User: What surface of human STARD7, a mitochondrial lipid transfer protein, does this antibody Fv cover?

Target: FQSSGVQHHPPEPKAQTEGNEDSEGKEQRWEMVMDKKHFKLWRRPITGTHLYQYRVFGTYTDVTPRQFFNVQLDTEYRKKWDALVIKLEVIERDVVSGSEVLHWVTHFPYPMYSRDYVYVRRYSVDQENNMMVLVSRAVEHPSVPESPEFVRVRSYESQMVIRPHKSFDENGFDYLLTYSDNPQTVFPRYCVSWMVSSGMPDFLEKLHMATLKAKN

Starting Fv: VH: QVQLQESGPGLVKPSETLSLTCTVSGGSISHYYWTWIRQPPGKGLEWIGYIYYEGETRYNPSLKSRATISVDTSKNQFSLKLSSVTAADTAVYYCAREGYFHDFMYFDSWGQGTLVTVSS VL: AIQMTQSPSSLSASVGDRVTITCRASQDILNWLSWYQQKPGKAPKLLIYKASSLQSGVPSRFAGRGSGTDFTLTISSLQPEDFATYYCLQDNIYPYTFGQGTKVEIK

A model of the two together, with the target as the first chain:
Amino acid sequence: FQSSGVQHHPPEPKAQTEGNEDSEGKEQRWEMVMDKKHFKLWRRPITGTHLYQYRVFGTYTDVTPRQFFNVQLDTEYRKKWDALVIKLEVIERDVVSGSEVLHWVTHFPYPMYSRDYVYVRRYSVDQENNMMVLVSRAVEHPSVPESPEFVRVRSYESQMVIRPHKSFDENGFDYLLTYSDNPQTVFPRYCVSWMVSSGMPDFLEKLHMATLKAKN
Amino acid sequence: QVQLQESGPGLVKPSETLSLTCTVSGGSISHYYWTWIRQPPGKGLEWIGYIYYEGETRYNPSLKSRATISVDTSKNQFSLKLSSVTAADTAVYYCAREGYFHDFMYFDSWGQGTLVTVSS
Amino acid sequence: AIQMTQSPSSLSASVGDRVTITCRASQDILNWLSWYQQKPGKAPKLLIYKASSLQSGVPSRFAGRGSGTDFTLTISSLQPEDFATYYCLQDNIYPYTFGQGTKVEIK
């Protein structure tokens, strides 16, 4: 296989579900859901729920990894390009550890209720392993109690690893995004369906476009 | 409105390389995916492959060993080369634009098509 | 590769009839399906994207429905200009594939 452009054949996640088995040892398999221009998306069921873990492998050749990394961290810019954001605030910041706690309130399409997230995130540039990492997980924070106006998403985890093709400041990189809902969290089935068919693909494409615009 | 126009030889000898160019006018080639699709006479449509304006390509596995798509942003053009052609490669060749990546549009603009015949 | 199977391969109908064309995917493609109309000697023209969204400038008599593996294109009141071949296309999973086409003939 050869082409005139730069193309990476991405690593596929394991079809087997090491570490994601139910109490009976029943394996959970990664299922490819999308294989699009910029990314591939896989999911596997979380045992005992209608929820999924997701993995995205994506590639961009027209923006730098640092631009892509920084756009995701910039909450004020996110409010400008993500029309679904109702609120996105840094609640607490620990400069020493690099951890931040955020409150994120987002629309879901009518008639779904808007949801809010309280999460801690950490991010770093790992020079030795030639990657940038963003990790997030749901937390509780006394300053942000649940509101009857929104459905609180009480548990999830997210990790993104970005690997440059060349350097952090030259165009071209791959990324791997893993997102997991907690088994104790209840999303209605119609929200899960929307997330896969529109939510994730739309977010990833809007993030890319926002990164392109930010580079100017 | 963006307009696409295929150009190239209408007759190609077997074992040679089919070479086509699509000229884009009324819009910029930048920030879009550009696609070649073909249709043998009296038959259906077959996706050949695409190129992103920065050069990333993807091809139909059935043609991957023989097809090359390239882009020249300074000329607002993209091209298809298909090597080692046989009579089975006789088709109308279309160039097309995929919708902007946030619009979820598929092939929203097509060239008029150009018949390429593979014959001695 | 995902096979897209259209039914019927051809049909004849009168002006004013309701026409339904089906497209079945060999595996789940969510809603990443589009419909194209092709008149003889012309390039295909996009009608429907994302299974059910009508492309700008396309008459409202065209409607798309479905998700997953089963999709339909309906023409609610067939007009003489609707004589054409109709194709579905999936672009959810590489390689991207067209259905074999449905020829609609006006009686």

Model: It covers a strand and loop from V33 to H38, the loop residue D62, and helical positions between V196 and L212. Target residues have no prefix, H: and L: mark the antibody's heavy and light chains, and numbering is sequential along each chain. All structures and outcomes here come from computing and comparing modelled interfaces, not from measurement.

User: What does L:Y96→R do in CDR-L3?

Model: It is predicted to be severely damaging. The tyrosine hydrogen-bonds to the backbone of D35, whereas with arginine the complex cannot be placed reliably. Repulsion from nearby K36 and K37 is one possible cause. The starting design remains the running best.

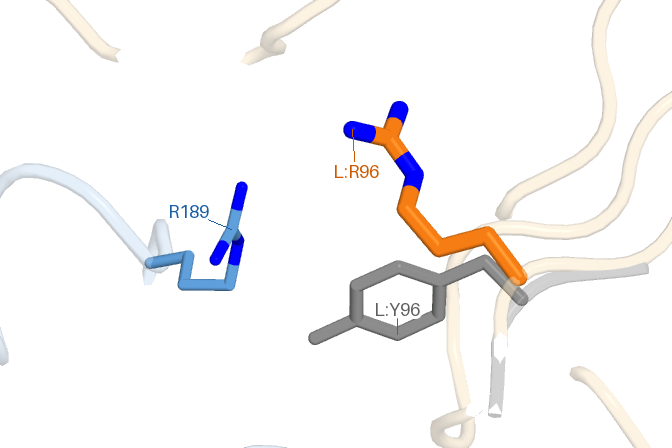
L:Y96→R with target R189, the old binder overlaid on the new pose, showing the old side chain in gray, the new in orange and target residues in blue. These views use one predicted model apiece and draw its polar contacts as dashes; the description keeps to bonds found in a majority of the models.

User: And L:N92→R, in the same loop?

Model: This substitution is predicted to be neutral. Arginine keeps both hydrogen bonds to the backbone of V33 and D35, and rests against V33 instead of M34. The antibody shifts, trading some heavy-chain contacts for others.

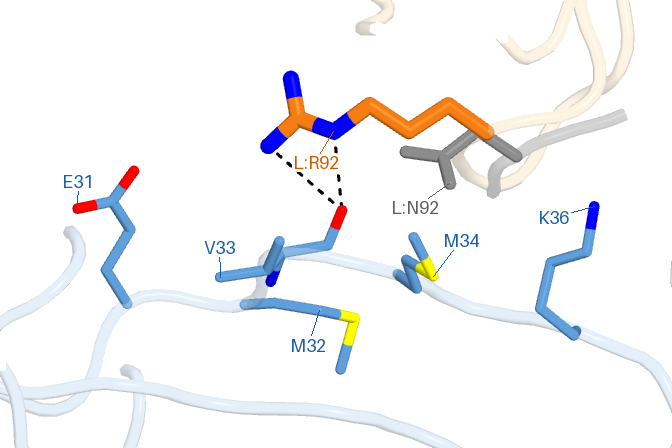
L:N92→R beside target V33, M34 and K36.

User: What about L:Y96→D?

Model: It is expected to help, and this design becomes the running best. Aspartate gives up the bond to D35 and only grazes K37, while H:Y53 gains a hydrogen bond to D62. Taken with the arginine result, this suggests that negative charge suits a position near the target's lysines.

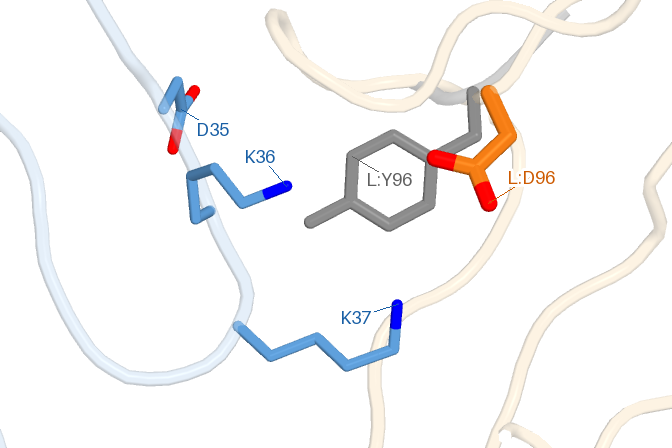
L:Y96→D beside target D35, K36 and K37.

User: On that background, how does H:Y53→H fare in CDR-H2?

Model: The prediction is neutral, so tyrosine stays. Histidine touches D62 without the hydrogen bond. As the pose moves, H:H102 meets H38 and H:Y33 stops leaning on it, so gains and losses may cancel.

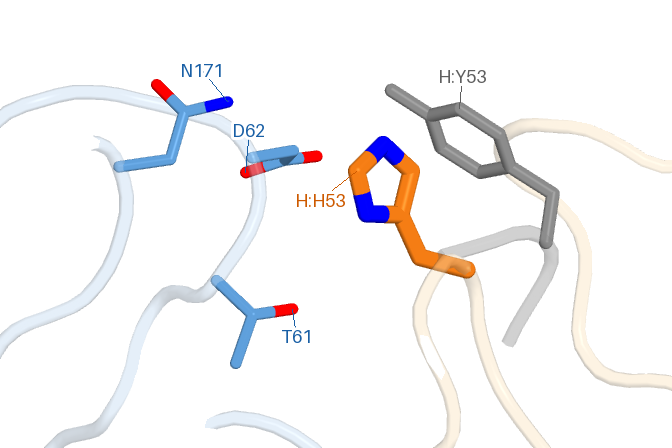
H:Y53→H near target T61, D62 and N171.

User: What happens with H:H31→V in CDR-H1?

Model: Valine is predicted to be tolerated, but brings no gain. Histidine lies against L212, which the shorter valine scarcely reaches. Elsewhere, a hydrogen bond forms between H:E56 and T61, and the one between H:Y53 and D62 disappears.

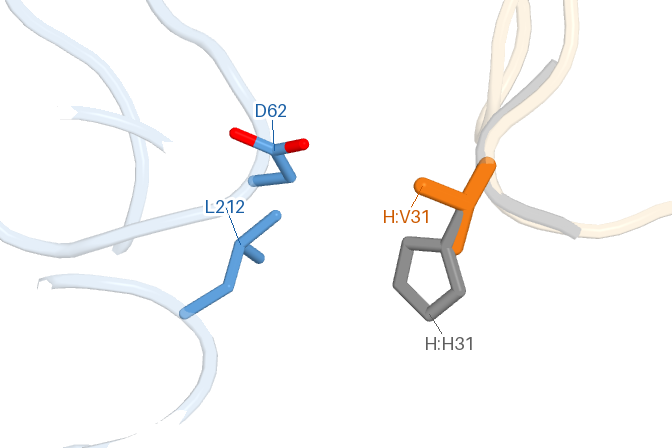
H:H31→V with target D62 and L212.

User: And H:H31→R?

Model: Arginine is predicted to be slightly beneficial and joins the running best. It preserves the L212 contact, perhaps because its long side chain reaches where valine's cannot. However, H:Y53 loses its bond to D62, so the contacts leave the small gain unexplained.

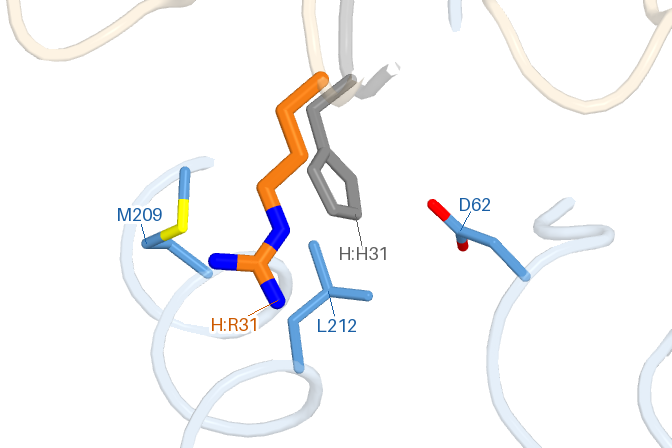
H:H31→R with target D62, M209 and L212.

User: How about H:D103→N in CDR-H3?

Model: It is expected neither to help nor to hurt, and is not kept. Aspartate has no stable partner, while asparagine sits against P201 and D202 and hydrogen-bonds to D202 and, through its backbone, E205. Removing a negative charge plausibly allows this approach to an acidic patch, but H:R31 parts from L212 and L:L30 from V33.

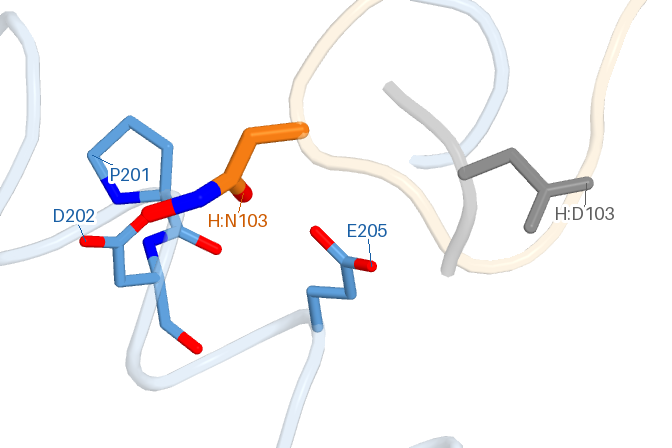
H:D103→N near target P201, D202 and E205, with the old binder overlaid on the new pose.

User: What does H:G55→N do in CDR-H2?

Model: This design is predicted to be advantageous and becomes the running best. Neither residue contacts the target consistently, so the effect is probably indirect, perhaps through a less flexible loop. H:R31 gains a salt bridge with D62, and H:Y52 settles against that same aspartate, although H:R31 also approaches the positive K215.

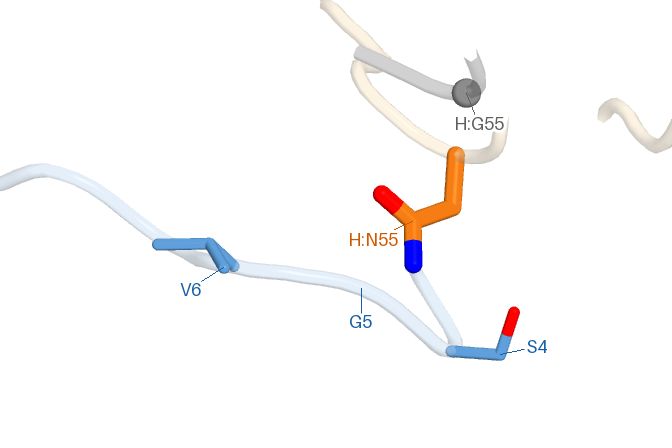
H:G55→N with target S4, G5 and V6.

User: And nearby H:T57→S?

Model: Serine is predicted to be neutral, so threonine stays. Threonine has no lasting contact, whereas serine hydrogen-bonds to the backbone of S4 and V6. These lie near the target's N-terminus, which may be too mobile to offer much.

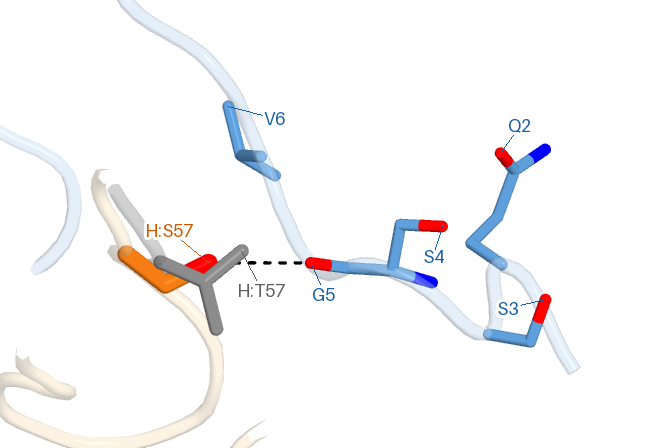
H:T57→S beside target Q2 through V6.

User: What about H:Y59→S?

Model: It is predicted to be tolerated, leaving the running best unchanged. Neither side chain engages the target steadily. H:Y100 picks up H38 and E205, while packing is lost between H:Y33 and H38 and between H:Y52 and D62.

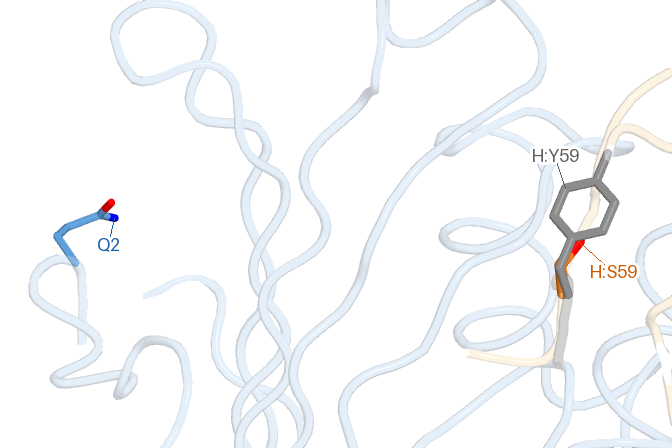
H:Y59→S with target Q2.

User: In CDR-L1, what does L:L30→N do?

Model: No real change is expected. Leucine spans V33 and M34 on the strand and V196 and S197 on the helix. Asparagine retains only the helical pair, and in the shifted pose L:N31 also meets S197, which may compensate.

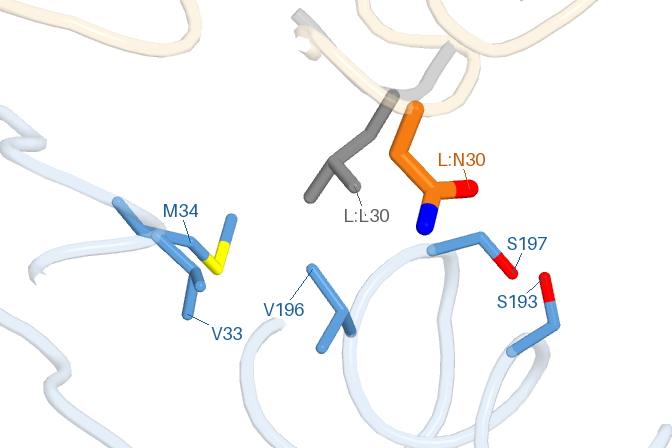
L:L30→N among target V33, M34, V196 and S197.

User: And L:L30→G?

Model: This too is predicted to be neutral, and leucine stays. Glycine holds none of leucine's contacts, but the antibody repositions, with H:Y52 reaching H208 and H:Y100 hydrogen-bonding to D202. Leucine's packing therefore seems replaceable.

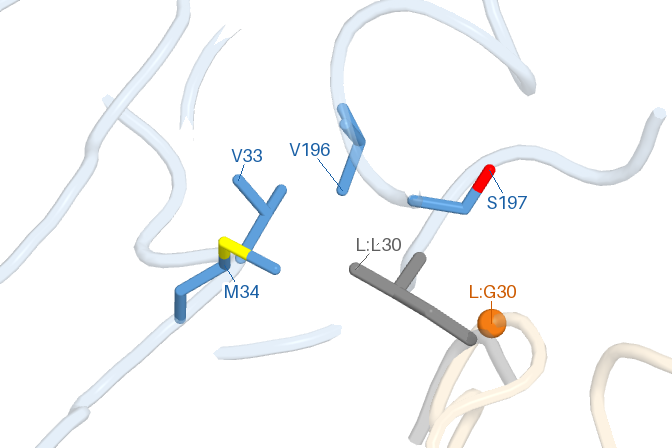
L:L30→G with target V33, M34, V196 and S197.

User: How does H:Y53→H behave now that H:R31 and H:N55 are present?

Model: Again it is predicted to be tolerated without benefit. Here tyrosine contacts T61 and D62 and hydrogen-bonds to N171, while histidine keeps only D62. H:R31 loses both its salt bridge and its unfavorable approach to K215, possibly an even trade.

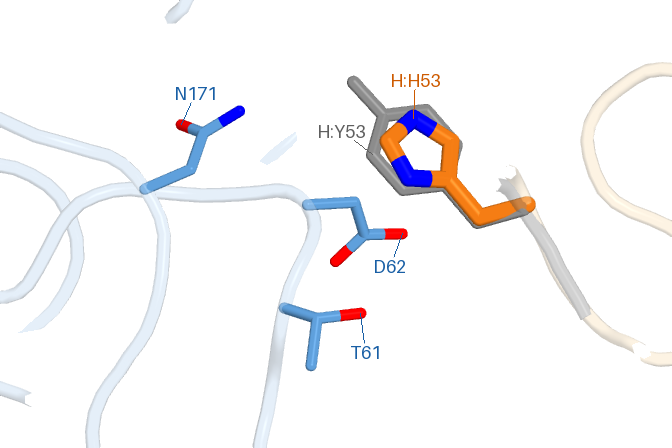
H:Y53→H beside target T61, D62 and N171.

User: What about L:L30→F?

Model: Phenylalanine is predicted to be beneficial and enters the running best. It keeps V33 and V196, releases M34 and S197, and adds S193. L:W32 and L:K50 gain hydrogen bonds to the backbone of V196 and S197, respectively. Since asparagine and glycine cost little, the ring probably adds a fit against the helix that none of the smaller residues supplies.

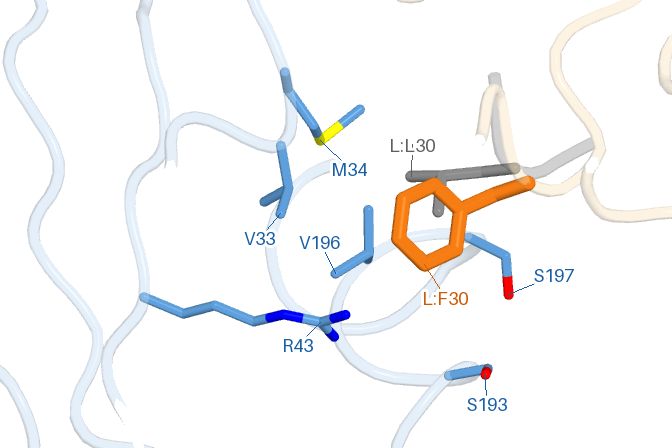
L:L30→F among target V33, M34, S193, V196 and S197.

User: Which design is best overall?

Model: The one combining L:Y96→D, H:H31→R, H:G55→N and L:L30→F. It is predicted to be far better than the start, with a confidently modelled interface.

Its sequence: VH: QVQLQESGPGLVKPSETLSLTCTVSGGSISRYYWTWIRQPPGKGLEWIGYIYYENETRYNPSLKSRATISVDTSKNQFSLKLSSVTAADTAVYYCAREGYFHDFMYFDSWGQGTLVTVSS VL: AIQMTQSPSSLSASVGDRVTITCRASQDIFNWLSWYQQKPGKAPKLLIYKASSLQSGVPSRFAGRGSGTDFTLTISSLQPEDFATYYCLQDNIYPDTFGQGTKVEIK

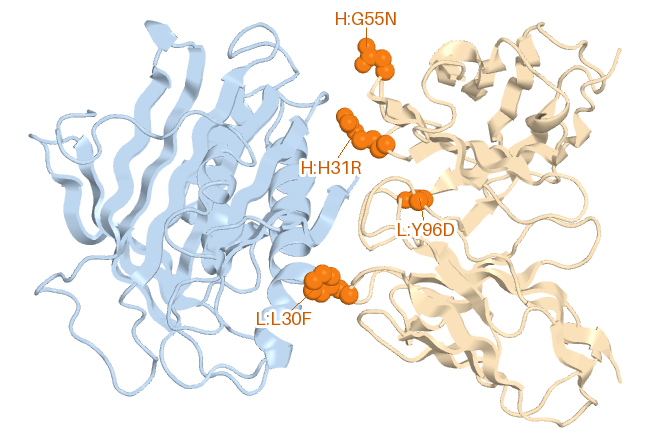
The whole final complex, with the target pale blue, the binder pale orange and side chains that differ from the start as orange spheres.

User: So what does this target want from a binder?

Model: The predictions favor complementary charges along the strand and loop: L:D91 for K36, H:E98 for K37 with L:D96 nearby, and H:R58 for D35. L:N92 and L:Y94 add backbone hydrogen bonds to D35. Aromatic side chains supply much of the packing, with H:Y33, H:Y50 and H:Y100 around K37 and H38, H:Y52 and H:Y53 at D62, H:F101 on M209, and L:W32 between strand and helix.

They also favor phenylalanine at L:30, asparagine over glycine at H:55 and, slightly, arginine at H:31, within reach of D62 and L212. The main thing they argue against is arginine at L:96, probably for its positive charge. Extra hydrogen bonds alone, whether to D202 or the target's N-terminus, bring no predicted advantage.